A binder for this site on the Acidilobus dinitrogenase iron-molybdenum cofactor biosynthesis domain-containing protein faced mixed chemistry: a strand edge with backbone groups open to hydrogen bonding, beside aromatic and aliphatic side chains interspersed with acidic ones. All structures and binding outcomes described here were computational estimates, and none was measured.

Target sequence: MRIAIFYGGQDFALQPLSRAEVLGIIDEEQKVVEQYENPAPEMGSQAAIEGLIELGAKAVIVRDDTLSQSEYKALKGQVKFMPTQLGNLYDVLEHLEEVKQGAKDQLEGLEQGESAQQES

Starting minibinder, 72 residues: MIFKIKLDKVNEKEVFKYEKELQKILEEKGLDVKVFVIKVNGEYFLVLDPDDEEEKKVMEALEEFYKIIKSQ

Co-folded model of the target and the binder:
């Protein structure tokens, strides 16, 4: 399975999809992480989403609360979500089977459809 | 500390051979440190991130590793 992950190129720290320096693809069959420049910082999040799908990702690893509603909606139905509290690529790779066990089709915190804006 | 070892002019078969060789050296030194392979623009890197206490032993393992890959 190919799994998308977003991180910093020097410290491997997980970063939000919209700001991350690197779009990584974990290829479980080849046991390699393919590292690509993330287009989102210059071209917007949709470019990164289209990129990871074109690269054959079937899942995306995300840190809690780092996806916007628009990013979530664009990814939902295209990939499974693998939420994590781990901080960097190396820790994710060490615990990849545990991260995969958390795979889900939707993220409940983003399914409410409510704006994070204060109404009251 | 993250160690990134660039493997010059290697193909896919060779990269995993070297990854296994480094894993063996680490195990022989009693180090429980996992090695990962990253591919960037067609180039391969071995990556490991030992705890602070293990860094000096890992550097010794890397010195042994470099001797082995130079002899091949």
């Amino acid at each position: 399975m190919r799994i998308a992950i977003f991180y910093g190129g020097q410290d491997f720290a997980l970063q939000p999809l919209s700001r991350a320096e690197v779009l990584g693809i974990i290829d479980e069959e080849q046991k390699v992480v393919e590292q690509y420049e993330n287009p989102a910082p210059e071209m917007g999040s949709q470019a990164a989403i289209e990129g990871l799908i074109e690269l054959g990702a079937k899942a995306v690893i995300v840190r809690d609360d780092t996806l916007s509603q628009s990013e979530y909606k664009a990814l939902k139905g295209q990939v499974k979500f693998m939420p994590t509290q781990l901080g960097n690529l190396y820790d994710v790779l060490e615990h990849l089977e545990e991260v995969k066990q958390g795979a889900k089709d939707q993220l409940e915190g983003l399914e409410q459809g409510e704006s994070a804006q204060q109404e009251s | 500390m993250i160690f990134k070892i660039k493997l010059d002019k290697v193909n896919e078969k060779e990269v995993f051979k070297y990854e296994k060789e480094l894993q063996k050296i680490l195990e022989e030194k009693g180090l429980d440190v996992k090695v990962f392979v990253i591919k960037v623009n067609g180039e391969y890197f071995l990556v490991l991130d030992p705890d602070d206490e293990e860094e000096k032993k890992v550097m010794e393992a890397l010195e042994e590793f470099y001797k082995i890959i130079k002899s091949q």

In the starting model, the binder's second strand paired with the target's strand at Val33 and Gln35. Binder side chains also lay against the target's Phe12, in a loop, and Tyr90, in a helix. Each candidate was made from the best design so far and compared with it.

The first candidate had glutamine in place of Leu48, a residue on the binder's third strand that only grazed the target's Tyr90. The calculation strongly disfavored it and gave no reliable bound arrangement. So slight a contact did not explain the result, though the leucine may have supported the binder's own fold.

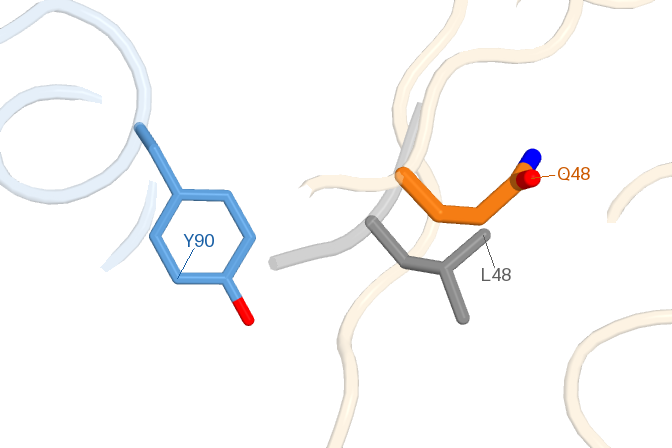
Glutamine (orange) in place of binder Leu48 (gray), with the target's Tyr90 in blue. These views use one predicted model apiece and draw its polar contacts as dashes; the text goes by what most predictions agree on, which may be fewer bonds.

Next came alanine in place of Val40, which sat on the second strand against the target's Gln35. This substitution was favored and carried forward. Alanine made only light contact with Gln35, and its smaller size may have let the paired strands settle together more easily.

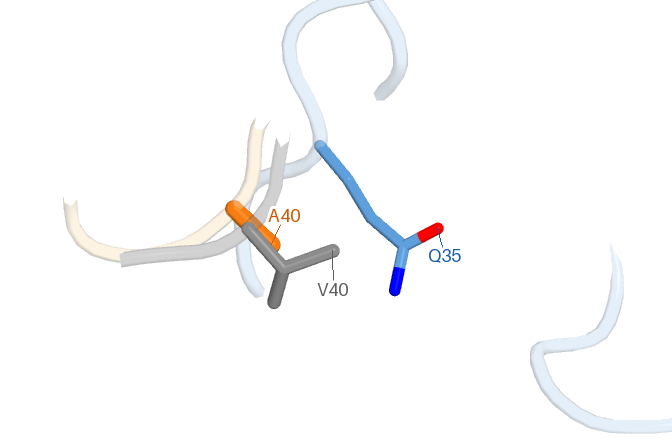
Alanine in place of binder Val40, with target Gln35.

One candidate combined serine in place of Phe16 with tryptophan in place of Phe36. From the first helix, Phe16 had covered the target's Lys31 and Val32, while Phe36, on the second strand, had met its Tyr90, Leu93 and Glu94. The pair was heavily disfavored. No dependable complex emerged, perhaps because serine gave up nonpolar packing, tryptophan crowded the target's helix, or both.

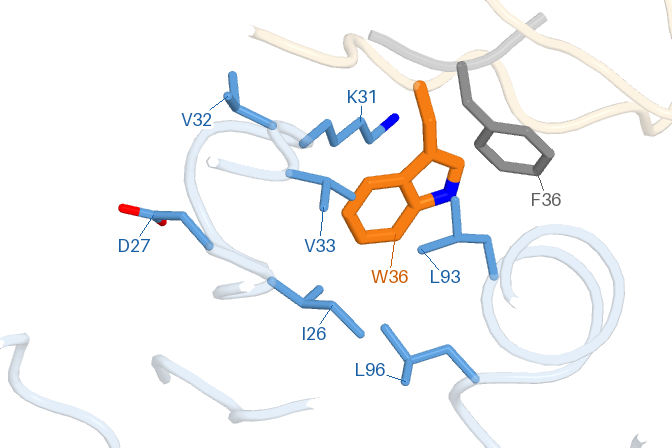
Tryptophan in place of binder Phe36, with target residues including Val32, Val33, Leu93 and Leu96.

Arginine in place of Lys39 came with isoleucine in place of Val47. Lys39 had made backbone hydrogen bonds to the target's Val33 and Gln35, and Val47, on the third strand, had rested on its Phe12. The calculation favored this candidate, and both substitutions were kept. Arg39 preserved the backbone bonds and added packing and a salt bridge with target Glu34, while Ile47 reached both Phe12 and Tyr90. Either gain could have mattered. Meanwhile, binder Ile2 lost contact with target Asp11, and binder Asp49 came near the like-charged target Asp91.

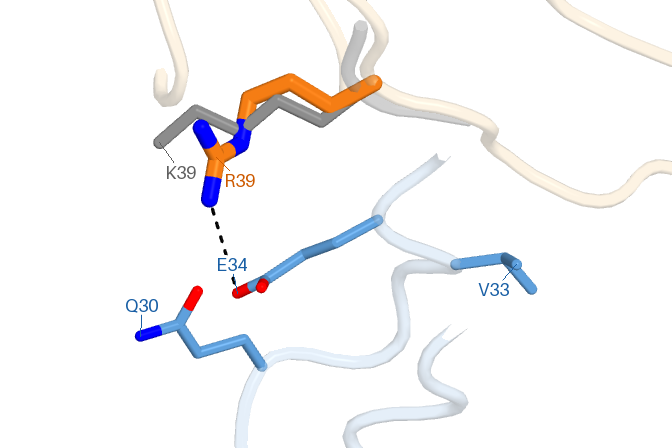
Arginine in place of binder Lys39, with target Gln30, Val33 and Glu34.

On the first helix, arginine was tried in place of Lys17, which had no consistent contact with the target. The calculation was essentially indifferent, and lysine stayed. Arginine found no lasting partner either, as might be expected of a conservative exchange away from the interface.

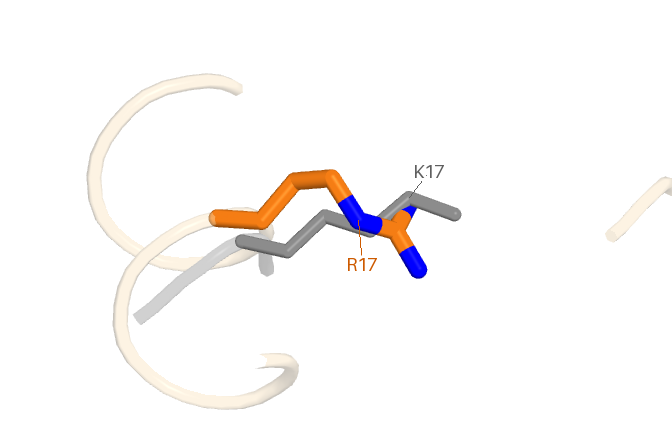
Arginine in place of binder Lys17, with no target residue near enough to draw.

Another candidate carried glutamate in place of Lys4 and valine in place of Ile47. Lys4, on the first strand, had leaned on the target's Phe12, and Ile47 on both Phe12 and Tyr90. It was disfavored by a wide margin. Glu4 hardly reached Phe12 and Val47 lost Tyr90, so poorer coverage of the rings probably outweighed any relief from binder Asp49 no longer lying near target Asp91.

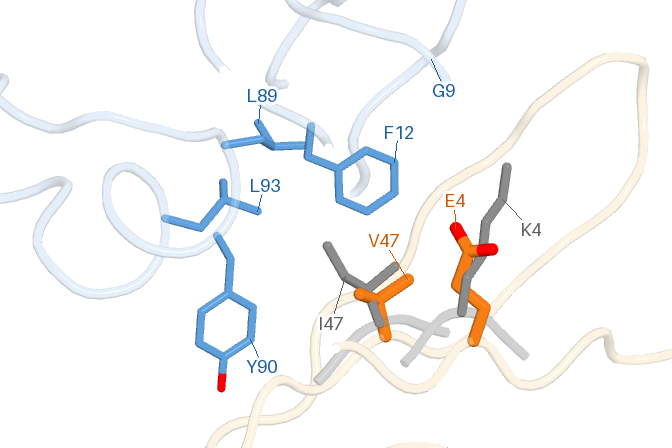
Valine in place of binder Ile47 and glutamate in place of Lys4, with target residues including Phe12 and Tyr90.

Within the second strand, leucine in place of Ile38 was paired with histidine in place of Arg39. Ile38 had touched the target's Phe12 and Gln35, and the Arg39 side chain had engaged its Glu34. The calculation strongly disfavored the combination. Backbone pairing survived, but Leu38 traded Phe12 for target Val33, and His39 lost both the packing and the salt bridge with Glu34. This suggested that the side chains mattered beyond the strand pairing itself.

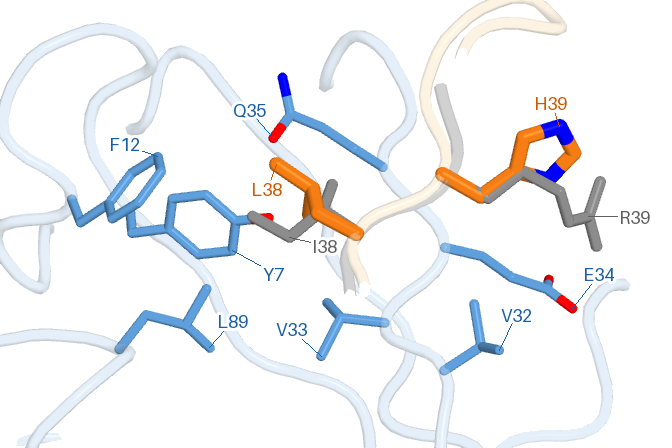
Histidine in place of binder Arg39 and leucine in place of Ile38, with target residues including Phe12, Val33, Glu34 and Gln35.

Threonine was then put in place of Ile47, which spanned the target's Phe12 and Tyr90. This single substitution was sharply disfavored. Thr47 packed against Tyr90 and hydrogen-bonded to it, but left Phe12. Elsewhere on the binder, Ile2 gained contact with Tyr90, Lys34 lost its backbone hydrogen bond to that residue, and Asp49 no longer sat near target Asp91. The new polar bond apparently did not repay the packing and bonding given up.

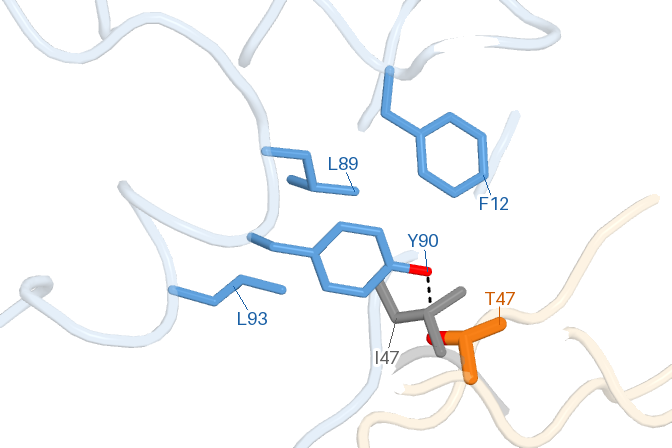
Threonine in place of binder Ile47, with target Phe12, Leu89, Tyr90 and Leu93.

Three substitutions came together: leucine in place of Phe16, alanine in place of Val37 and leucine in place of Ala40. Phe16 had lain over the target's Lys31 and Val32, Val37 had touched Val32 from the pairing strand, and Ala40 by now rested against target Gln35. The calculation heavily disfavored the set. Leu16 merely brushed target Gln30, Ala37 kept only its backbone bond to target Val33, and Leu40 still met Gln35. Uncovering Val32 was a plausible cause, although bulk at position 40 may have contributed.

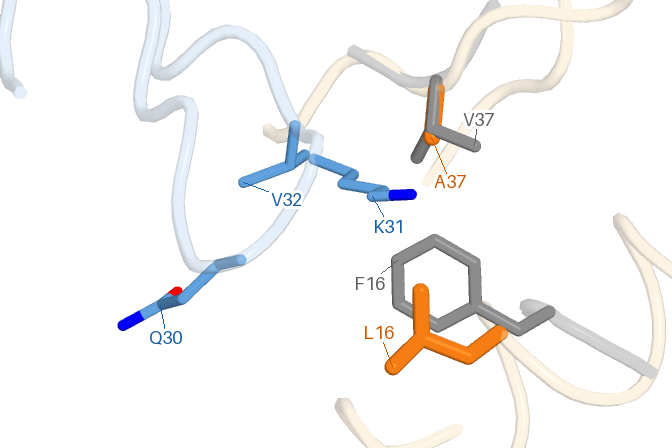
Alanine in place of binder Val37 and leucine in place of Phe16, with target Gln30, Lys31 and Val32.

Alanine in place of Ile38 was tried alongside isoleucine in place of Asp49. Ile38 had contacted the target's Phe12 and Gln35, while Asp49, in a loop, had sat against its Tyr90 and near Asp91. This candidate was strongly disfavored, and its position on the target was too uncertain to read contacts from. Alanine may have left a gap beside Phe12, but the two effects could not be separated.

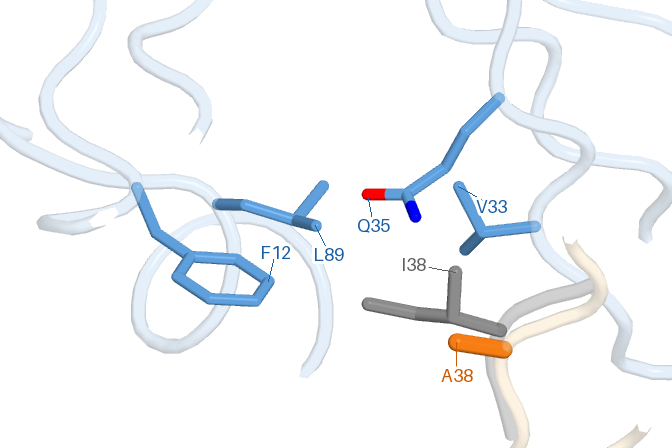
Alanine in place of binder Ile38, with target Phe12, Val33, Gln35 and Leu89.

The next candidate had asparagine in place of Ile2, near the binder's amino terminus, methionine in place of Ile38 and lysine in place of Ile47. Each isoleucine had touched the target's Phe12, with Ile38 also meeting Gln35 and Ile47 meeting Tyr90. The calculation disfavored it by a large margin and settled on no trustworthy binding mode. Polar and charged groups probably suited this aromatic patch poorly, though no single substitution could be blamed.

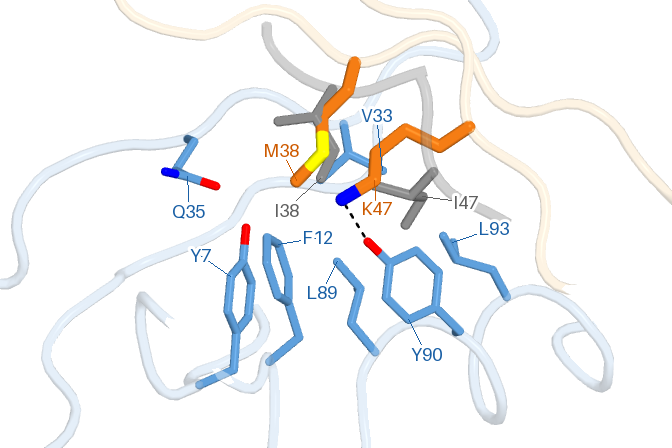
Methionine in place of binder Ile38 and lysine in place of Ile47, with target residues including Phe12, Gln35 and Tyr90.

Glycine in place of Lys9, leucine in place of Glu12 and lysine in place of Asp49 were introduced together. The loop residue Lys9 had no regular target partner, Glu12 on the first helix had grazed target Gln30, and Asp49 had lain on target Tyr90 near Asp91. Favored by the calculation, this became the best design so far. Gly9 still had no steady contact, Leu12 packed against Gln30, and Lys49 kept Tyr90 while forming a salt bridge with Asp91. Turning repulsion into attraction was a likely benefit, but the other substitutions may have shared the credit.

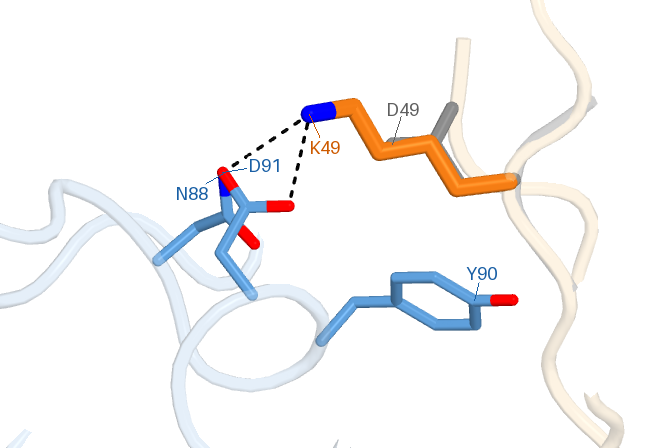
Lysine in place of binder Asp49, with target Asn88, Tyr90 and Asp91.

Lysine in place of Arg39 was combined with asparagine in place of Lys49. Besides its salt bridge to target Glu34, Arg39 now hydrogen-bonded to Gln30 and touched Val32, while Lys49 engaged target Tyr90 and Asp91. The candidate was disfavored. Lys39 retained only the backbone bonds, and Asn49 only the Tyr90 packing. The lost salt bridges were a probable cause, and a positive charge at position 39 had not by itself reproduced arginine's contacts.

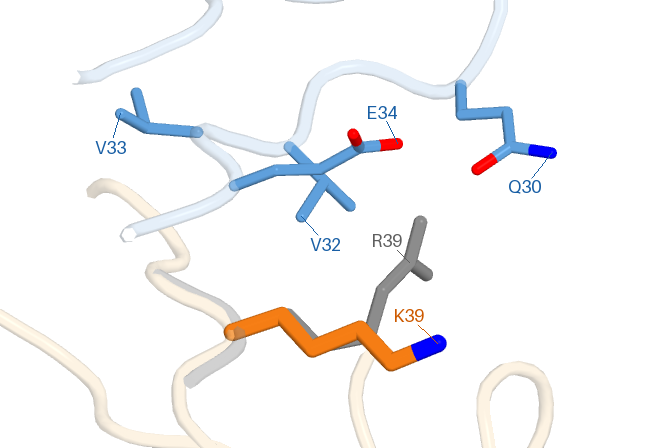
Lysine in place of binder Arg39, with target Gln30, Val32, Val33 and Glu34.

A further candidate had leucine in place of Phe36, proline in place of Leu48 and arginine in place of Lys49. Phe36 had covered the target's Tyr90, Leu93 and Glu94, Leu48 had skimmed Tyr90, and Lys49 had met Tyr90 and Asp91. The calculation sharply disfavored it. Leu36 shifted to target Phe12, Leu89 and Tyr90, Pro48 still skimmed Tyr90, and Arg49 kept lysine's contacts while adding a salt bridge to Glu94.

Elsewhere, binder Lys4 gained a hydrogen bond to the backbone of target Gly9, and binder Pro50 reached Tyr90, but that tyrosine lost its bond to binder Lys34 and its packing with Ile47. The added contacts apparently could not offset removing the ring at position 36, placing proline in a strand, or both.

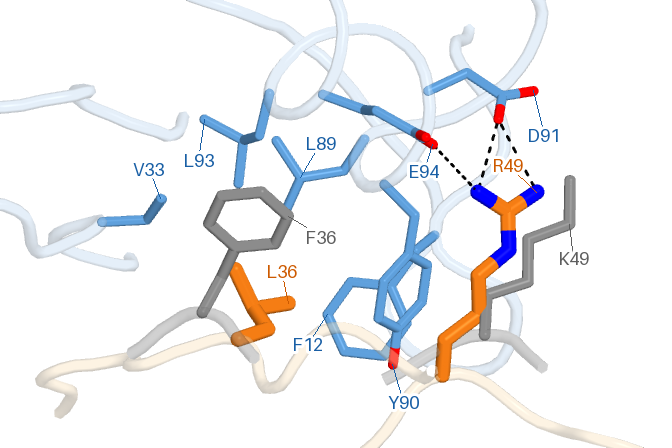
Leucine in place of binder Phe36 and arginine in place of Lys49, with target residues including Tyr90, Asp91, Leu93 and Glu94.

Tyrosine was tried in place of Leu48, which lay in marginal contact with the target's Tyr90. The calculation disfavored the substitution. Tyr48 touched Tyr90 just as lightly, so the contacts offered no explanation. Together with the glutamine and proline candidates, this hinted that leucine served the binder's own structure.

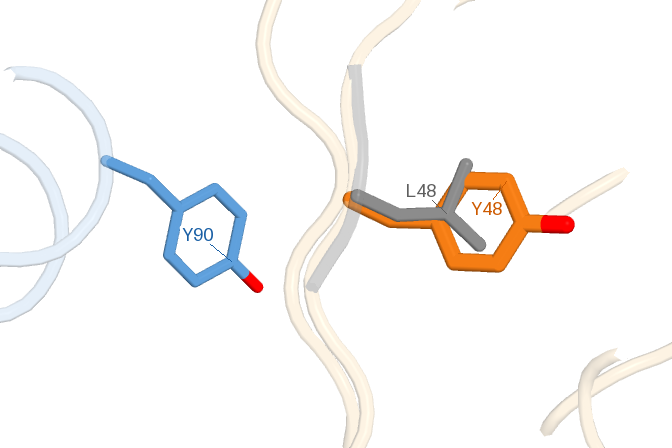
Tyrosine in place of binder Leu48, with target Tyr90.

Tryptophan in place of Phe16 came with isoleucine in place of the binder's Val33. Phe16 had rested on the target's Lys31 and Val32, and the valine, in a loop, had brushed its Tyr90. The candidate was neither clearly favored nor disfavored and was not kept. Trp16 held Lys31 but not Val32, and Ile33 remained peripheral. Another aromatic residue therefore seemed tolerable at position 16, at least in this pairing.

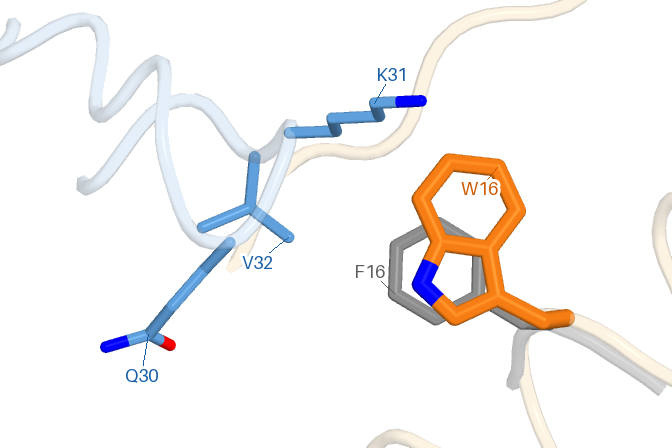
Tryptophan in place of binder Phe16, with target Gln30, Lys31 and Val32.

The best design overall carried Gly9, Leu12, Arg39, Ala40, Ile47 and Lys49 as its substitutions. The calculation strongly favored it over the starting design and predicted its interface with confidence.

Final sequence: MIFKIKLDGVNLKEVFKYEKELQKILEEKGLDVKVFVIRANGEYFLILKPDDEEEKKVMEALEEFYKIIKSQ

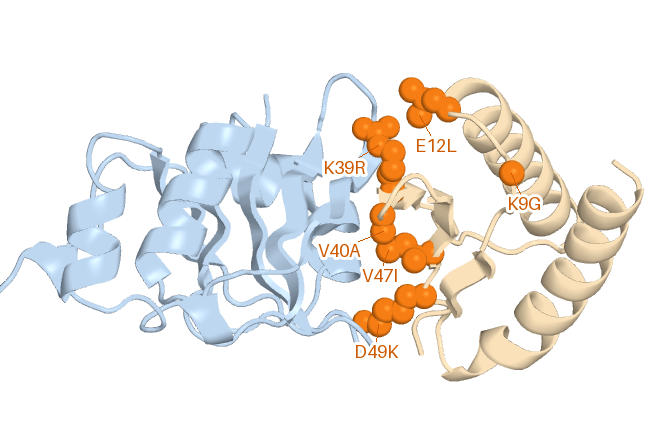
The whole final complex, with the target pale blue, the binder pale orange and side chains that differ from the start as orange spheres.

Taken together, the predictions favored a binder that paired its backbone at positions 37 and 39 with the target's Val33 and Gln35 and covered the nearby nonpolar surface. Binder Ile2, Lys4, Ile38 and Ile47 surrounded target Phe12, with Ile47 also reaching Tyr90, which hydrogen-bonded to the backbone of binder Lys34. Phe36 lay on the target's helix, while Phe16, Val37 and Leu12 covered the stretch from target Gln30 to Val32. Favored designs also matched the target's acids, with Arg39 opposite Glu34 and Lys49 opposite Asp91.

The clearest preferences, from single substitutions, were for small alanine over valine at 40, nonpolar isoleucine over threonine at 47, and leucine over glutamine or tyrosine at 48. The rest were inferred from contacts and combined changes. The predictions weighed against losing the aromatic rings at 16 and 36, giving up the salt bridges, or putting smaller or more polar residues in place of the isoleucines around the target's Phe12.